# A nanobody against a bacterial mitomycin resistance protein

The nanobody covers a patch of the bacterial mitomycin resistance protein formed mainly by two helices and the loops that follow them. One helix ends in exposed backbone near an aspartate, while the other presents asparagine, lysine and threonine side chains.

Target sequence: MLTNLTALPNIGKAIASDLMAIGIDSSDDLKGKDPQKVFNDLKTVMGHRHDPCVYYTLLSVKHFIDTGESLPWWKFTAKGKADLASSARRTS

Starting nanobody (VHH): QVQLVESGGGLVQAGGSLRLSCAASGFTASNNSMAWYRQAPGKEREWVAAIRSGGGPTKYADSVKGRFTISRDNAKNTVYLQMNSLKPEDTAVYYCYVGIDTEYWGQGTQVTVSA

Folding the sequences together gives this model.
Amino acid sequence: MLTNLTALPNIGKAIASDLMAIGIDSSDDLKGKDPQKVFNDLKTVMGHRHDPCVYYTLLSVKHFIDTGESLPWWKFTAKGKADLASSARRTS
Amino acid sequence: QVQLVESGGGLVQAGGSLRLSCAASGFTASNNSMAWYRQAPGKEREWVAAIRSGGGPTKYADSVKGRFTISRDNAKNTVYLQMNSLKPEDTAVYYCYVGIDTEYWGQGTQVTVSA
């Protein structure tokens, strides 16, 4: 399943541009990738715009790629917060 | 172990030039997007420039566009920041960044631009 990035749920022009700037040009480039690794990679171009809602958006996109179901990003805040908290502990 | 080591900072007069280097180890620099950030005293760390994995287009903060150039030497596993037409406002500690399994930062290199 290959689509334009802005056709993915919760992805607007700004985030699509950021994804292309790190070498992700289509939904195929996201298939099988770890959303946390994509989230960390996005900091190379996002600066202050790099916040946890970006991660929740990526989780929603992975869900869509895996299942075909479009959900709003706020459905992923519980998992997203848990994931980011675990990552922070591992770097200590 | 992923490491980033910045070098090339120093004291320079306004209008001058410096080239910063970020030597990468523990990963292949060309396979990852990498960025330069900077932090002036009393300010938040701010994004400066990014280079995409593979060799695609580069990006710059508006405040440095046209004056700074980010580049990569794949044989040396090193990313550079060429800084021209330096201004006192460019004075900061400059950090190299890569995001892989987690965020990785260098220790930084000081750039001081005197009026």

Residues are numbered sequentially along each chain, without an antibody numbering scheme. All structures and outcomes are computed rather than measured, with each effect taken from a comparison of scores for predicted interfaces.

Initially, the binder's CDR2 meets the target between Met20 and Asp25, CDR3 lies along target Asn40 and Lys43, and CDR1 and framework residues gather around target Thr44. Each variant is made from the template, the best design so far, and compared with it. Mutations always refer to the binder.

## CDR3 and CDR2 at the two helices

Gly99→Ile with Thr102→Lys is predicted to impair binding severely. Both CDR3 residues make only glancing contact in the template, Gly99 with target Lys37, Asn40 and Asp41, and Thr102 with target Asn40 and Ser87. The variant cannot be placed reliably. Isoleucine may crowd the helix or restrict the loop, but its effect cannot be separated from that of the lysine.

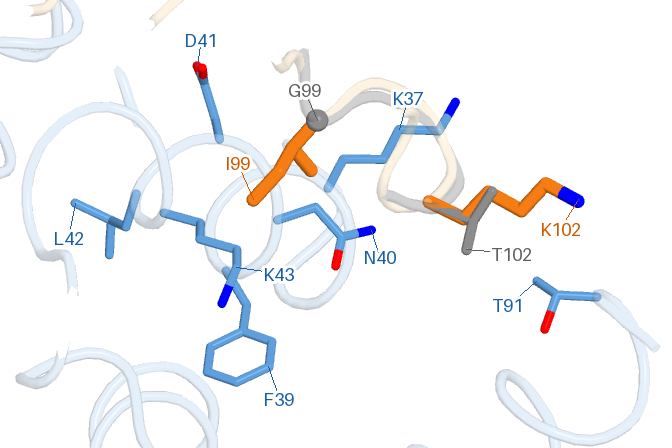
Gly99→Ile and Thr102→Lys laid onto the template's pose, with old side chains in gray, new ones in orange and target residues, including Lys37, Asn40 and Asp41, in blue. Dashes in these pictures mark polar contacts in a single prediction; the discussion ignores those that don't recur across predictions.

With Ser53→Leu in CDR2, computed binding goes down. The serine only brushes target Ile22 and Gly23, and the leucine's contacts are uncertain. A hydrocarbon side chain may be a poor partner for the exposed polar backbone there.

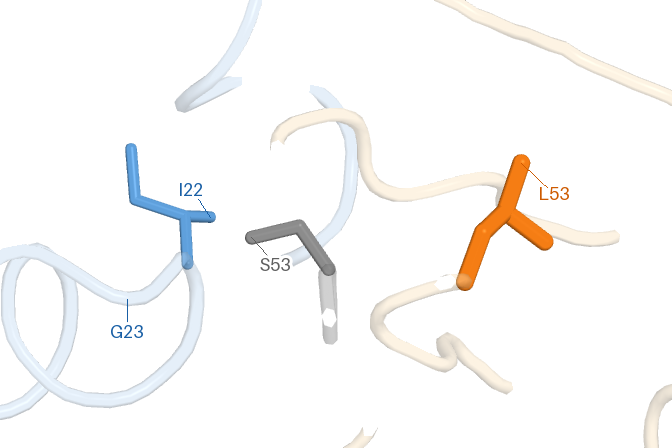
Ser53→Leu laid onto the template's pose, beside target Ile22 and Gly23.

The CDR3 variant Glu103→Arg is far inferior by the score. The glutamate rests against target Lys43 and forms a salt bridge with it, whereas the arginine variant has no dependable placement. Trading an attraction for a like charge plausibly costs more than this template can absorb.

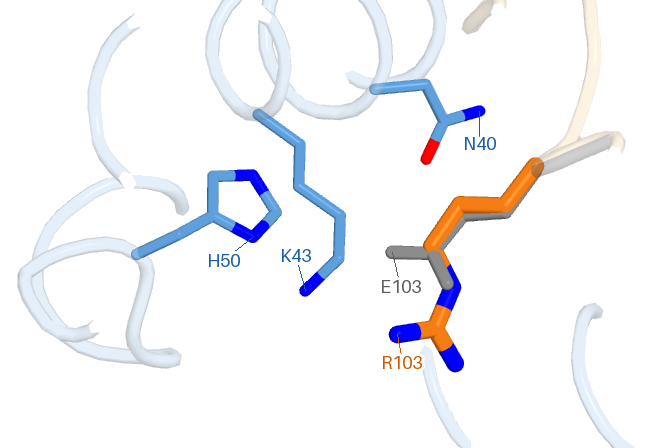
Glu103→Arg on the template's pose, with target Asn40, Lys43 and His50.

Combining Arg52→His in CDR2 with Ile100→Leu in CDR3 is expected to hurt. Arg52 hydrogen-bonds to the backbone of target Met20, lies against Ala21 and Gly23, and forms a salt bridge with Asp25. Binder Ile100 bonds to target Asn40 through its backbone, which leucine could also do. Suspicion therefore falls on the shorter, mostly neutral histidine, though the new contacts are unresolved.

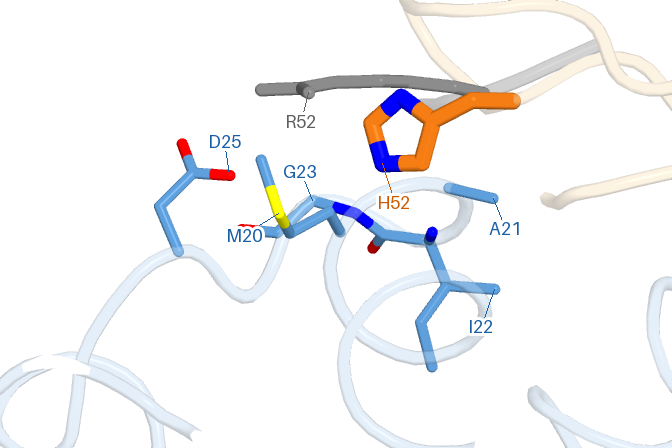
Arg52→His, with target Met20, Ala21, Gly23 and Asp25.

Computed binding drops sharply with Arg52→Tyr and Glu103→Tyr. The pair removes the salt bridges to target Asp25 and Lys43, and no convincing arrangement of the complex emerges. Neutral rings cannot replace those charge pairs, but how the loss divides between the two mutations is unknown.

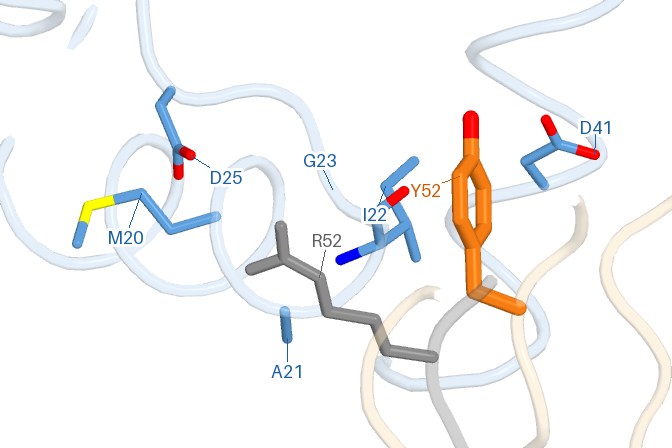
Arg52→Tyr, with target Met20 through Gly23, Asp25 and Asp41.

## The center, around target Thr44

Tyr97→Lys in CDR3 is predicted to impair binding greatly. The tyrosine hydrogen-bonds to the backbone of target Asn40 and lies across Lys43 and Thr44. Where the lysine would sit is unclear, but it lacks the ring's broad surface and would probably bring positive charge close to target Lys43.

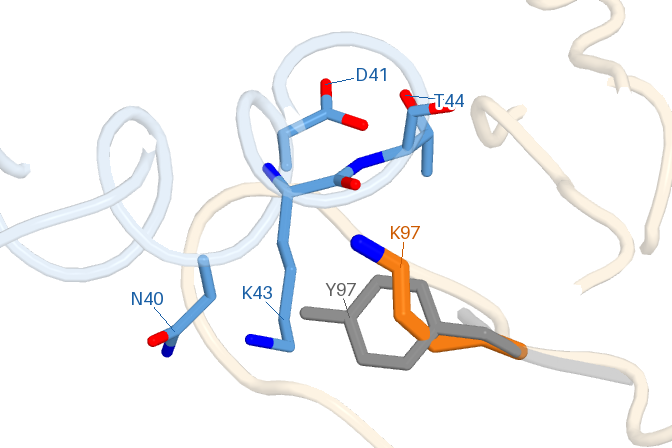
Tyr97→Lys on the template's pose, with target Asn40, Lys43 and Thr44.

A variant carrying Ser33→Tyr in CDR1 and Asp101→Asn in CDR3 is markedly inferior by the score. Ser33 fits against target Ile22 and Thr44 and bonds to the Ile22 backbone, while binder Asp101 uses its own backbone to bond to target Asn40. The variant's geometry is uncertain. Tyrosine may be too large for the serine's space, although losing the aspartate's charge could also matter.

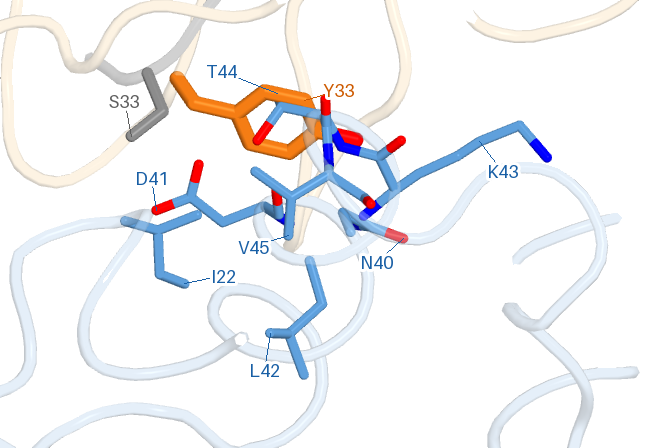
Ser33→Tyr on the template's pose, with target Ile22 and Asn40 through Val45.

Ala35→Ser together with Glu103→Asp is expected to hurt badly. Ala35, in CDR1, touches target Thr44, and binder Glu103 pairs with target Lys43. The mutations add a hydroxyl at the first contact and shorten the acid at the second. With no trustworthy model of the variant, the contacts do not explain why such modest changes cost so much.

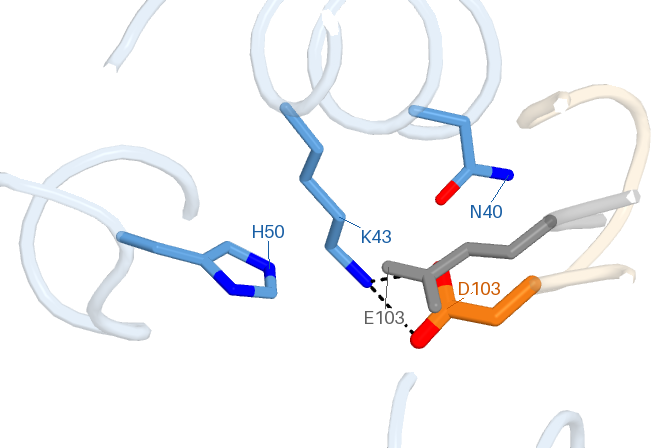
Glu103→Asp, with target Asn40, Lys43 and His50.

## The flanks, at target Gly23 and Lys43

With Arg52→Asn alone, computed binding falls steeply. The variant has no settled position on the target. Asparagine is neutral and probably too short to span target Met20 and Asp25 as arginine does, which suggests that reach, positive charge or both matter here.

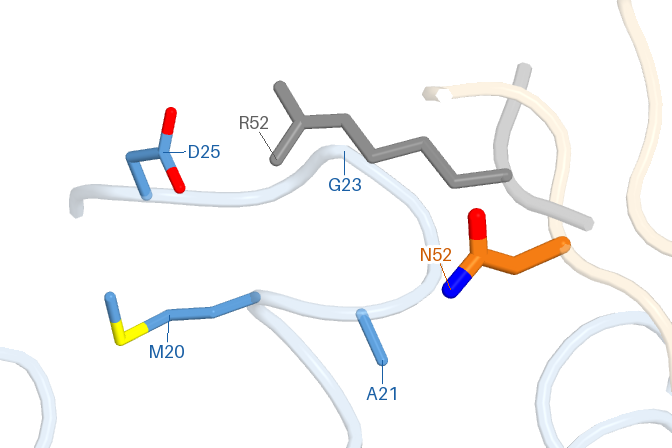
Arg52→Asn, with target Met20, Ala21, Gly23 and Asp25.

Ser53→Arg with Ile100→Leu is predicted to improve binding greatly, and this variant becomes the template. Where serine only grazes the target, Arg53 hydrogen-bonds to the backbone of target Ile22 and Gly23 and rests against Gly23. Binder Leu100 keeps the backbone bond to target Asn40. Arginine's long reach and hydrogen-bond donors suit the exposed carbonyls at a helix end, so it is a plausible source of the gain, but neither mutation is tested alone.

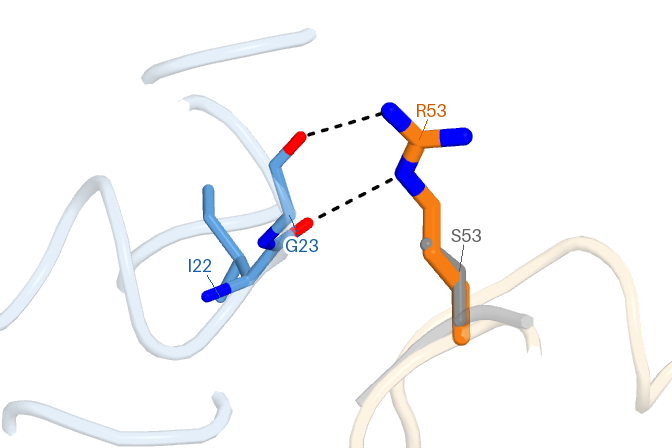
Ser53→Arg, beside target Ile22 and Gly23.

Glu103→Arg, now made on the template carrying Arg53 and Leu100, is superior by the score and is carried forward. The salt bridge to target Lys43 disappears, and the arginine lies against that lysine despite their like charges. These contacts do not explain the gain. The same mutation is strongly disfavored in the starting design, so one possibility is that firmer anchoring elsewhere makes the salt bridge dispensable.

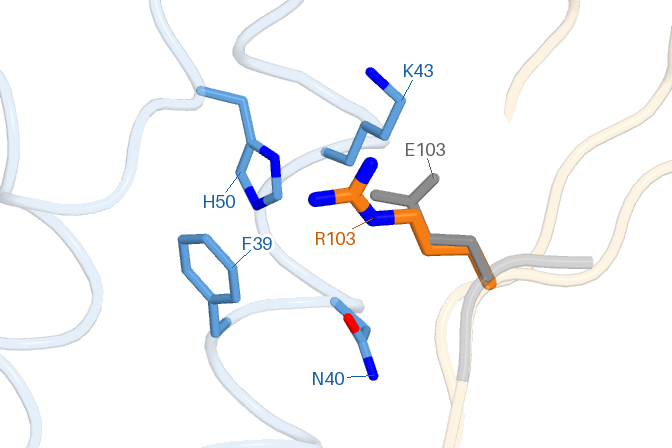
Glu103→Arg, with target Phe39, Asn40, Lys43 and His50.

## Contacts around target Asn40 and Asp25

Gly99→Val with Leu100→Phe sends computed binding far down. In the template, Gly99 skims target Lys37, Asn40 and Asp41, and the backbone of binder Leu100 bonds to that same Asn40. The variant cannot be positioned with confidence. As with isoleucine, a branched side chain at position 99 may disturb the loop, though phenylalanine could contribute too.

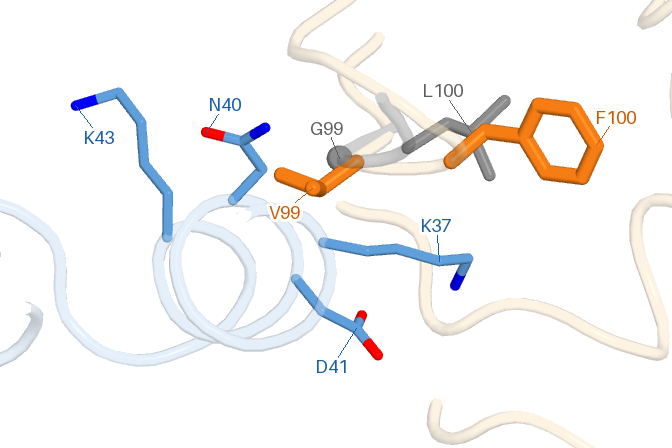
Gly99→Val and Leu100→Phe on the template's pose, with target Lys37, Asn40, Asp41 and Lys43.

The pair Arg52→Glu and Leu100→Glu is expected to hurt severely. Arg52 here lies along target Ala21, Ile22 and Gly23 while holding Met20 and Asp25, and binder Leu100 supplies its backbone bond to target Asn40. The new contacts are unknown, but an acid at position 52 would probably repel target Asp25. The second acid may add to the cost.

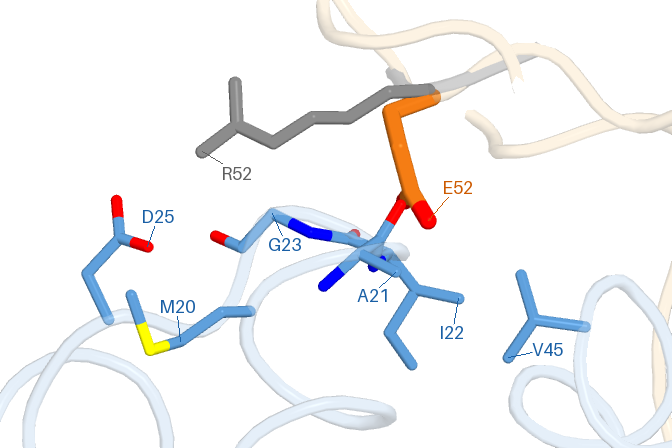
Arg52→Glu on the template's pose, with target Met20 through Gly23, Asp25 and Val45.

Ser33→Asn plus Arg52→Tyr is far inferior by the score. Ser33 sits against target Ile22 and Thr44 in this template, and binder Arg52 provides the salt bridge to target Asp25. No reliable complex is predicted. The result fits both limited room at position 33 and a preference for arginine at 52, without distinguishing them.

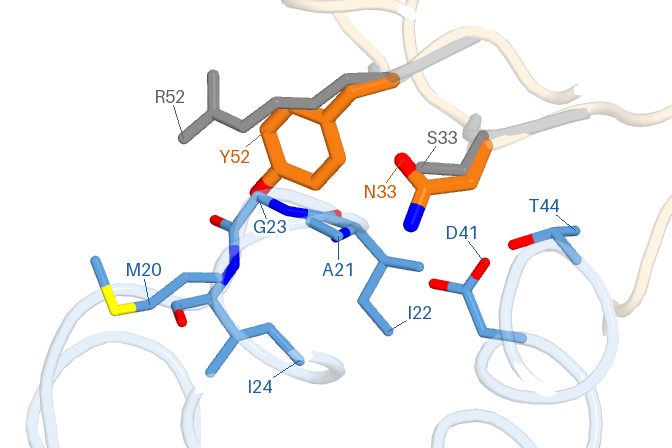
Ser33→Asn and Arg52→Tyr on the template's pose, with target Met20 through Ile24, Asp41 and Thr44.

For Tyr97→Asp, computed binding goes down a long way. The variant's placement is doubtful, and aspartate is probably too short to cover target Lys43 and Thr44 or reach the Asn40 backbone as tyrosine does. Since both a positive and a negative replacement fare poorly, loss of the tyrosine itself is the likelier common cause.

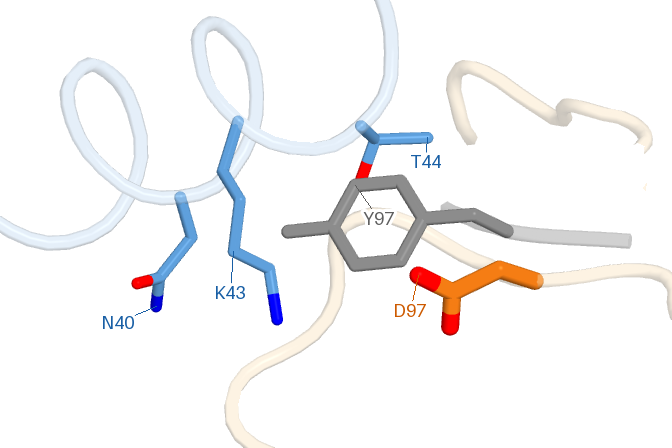
Tyr97→Asp, with target Asn40, Lys43 and Thr44.

Together, Thr102→Gln and Arg103→Phe are predicted to impair binding heavily. Thr102 lightly touches target Asn40, Ser87 and Thr91, and binder Arg103 lies against target Lys43. A rigid nonpolar ring may suit this polar edge poorly, but the variant's contacts are unresolved and either mutation could be responsible.

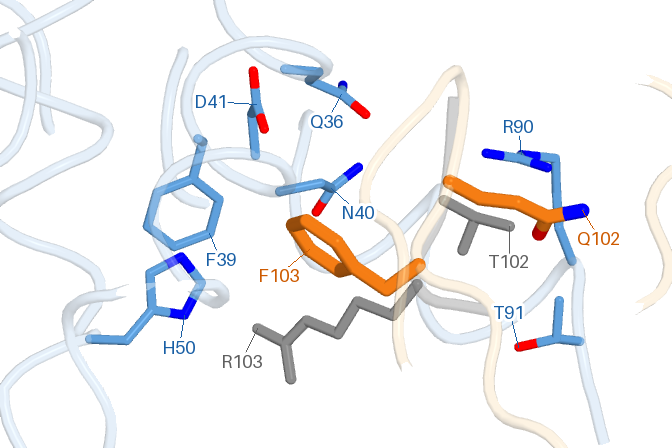
Thr102→Gln and Arg103→Phe on the template's pose, with target residues including Phe39, Asn40, His50 and Thr91.

## The interface as a whole

The best design carries Ser53→Arg, Ile100→Leu and Glu103→Arg. It is far superior to the starting nanobody by the score, and its interface is predicted with moderate confidence.

Final sequence: QVQLVESGGGLVQAGGSLRLSCAASGFTASNNSMAWYRQAPGKEREWVAAIRRGGGPTKYADSVKGRFTISRDNAKNTVYLQMNSLKPEDTAVYYCYVGLDTRYWGQGTQVTVSA

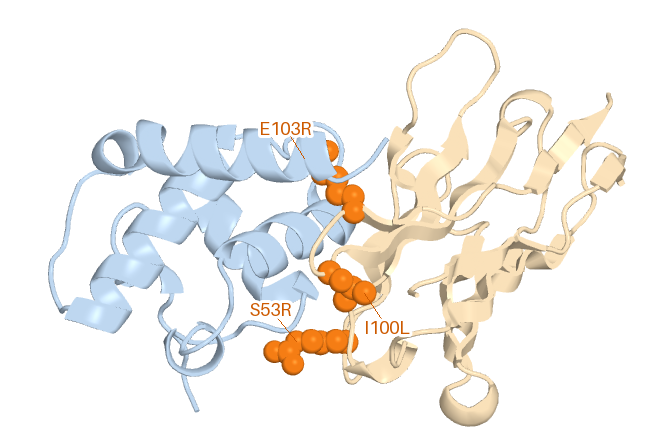
The whole final complex, with the target in pale blue, the binder in pale orange and the side chains that differ from the start as orange spheres.

The predictions favor long, positively charged hydrogen-bond donors in CDR2. Binder Arg52 links the backbone of target Met20 to Asp25, and binder Arg53 engages the backbone of target Ile22 and Gly23, despite the like charge of target Lys33 nearby. At the center they favor tyrosine at position 97, with its ring against target Lys43 and Thr44. The binder's framework residues Tyr37, Trp47 and Trp105 extend this aromatic surface, though no variant tests them.

On weaker evidence, from paired mutations only, the predictions favor keeping binder Ser33, Ala35 and Gly99 small and unchanged. Binder Leu100 and Asp101 hold target Asn40 through their backbones, so loop shape probably matters there. Position 103 depends on context, with glutamate preferred in the starting design and arginine once Arg53 and Leu100 are present. The changes to avoid, by these predictions, are replacing Arg52, putting leucine at 53, exchanging Tyr97 for a charged residue and, more tentatively, adding bulk at 33 or 99.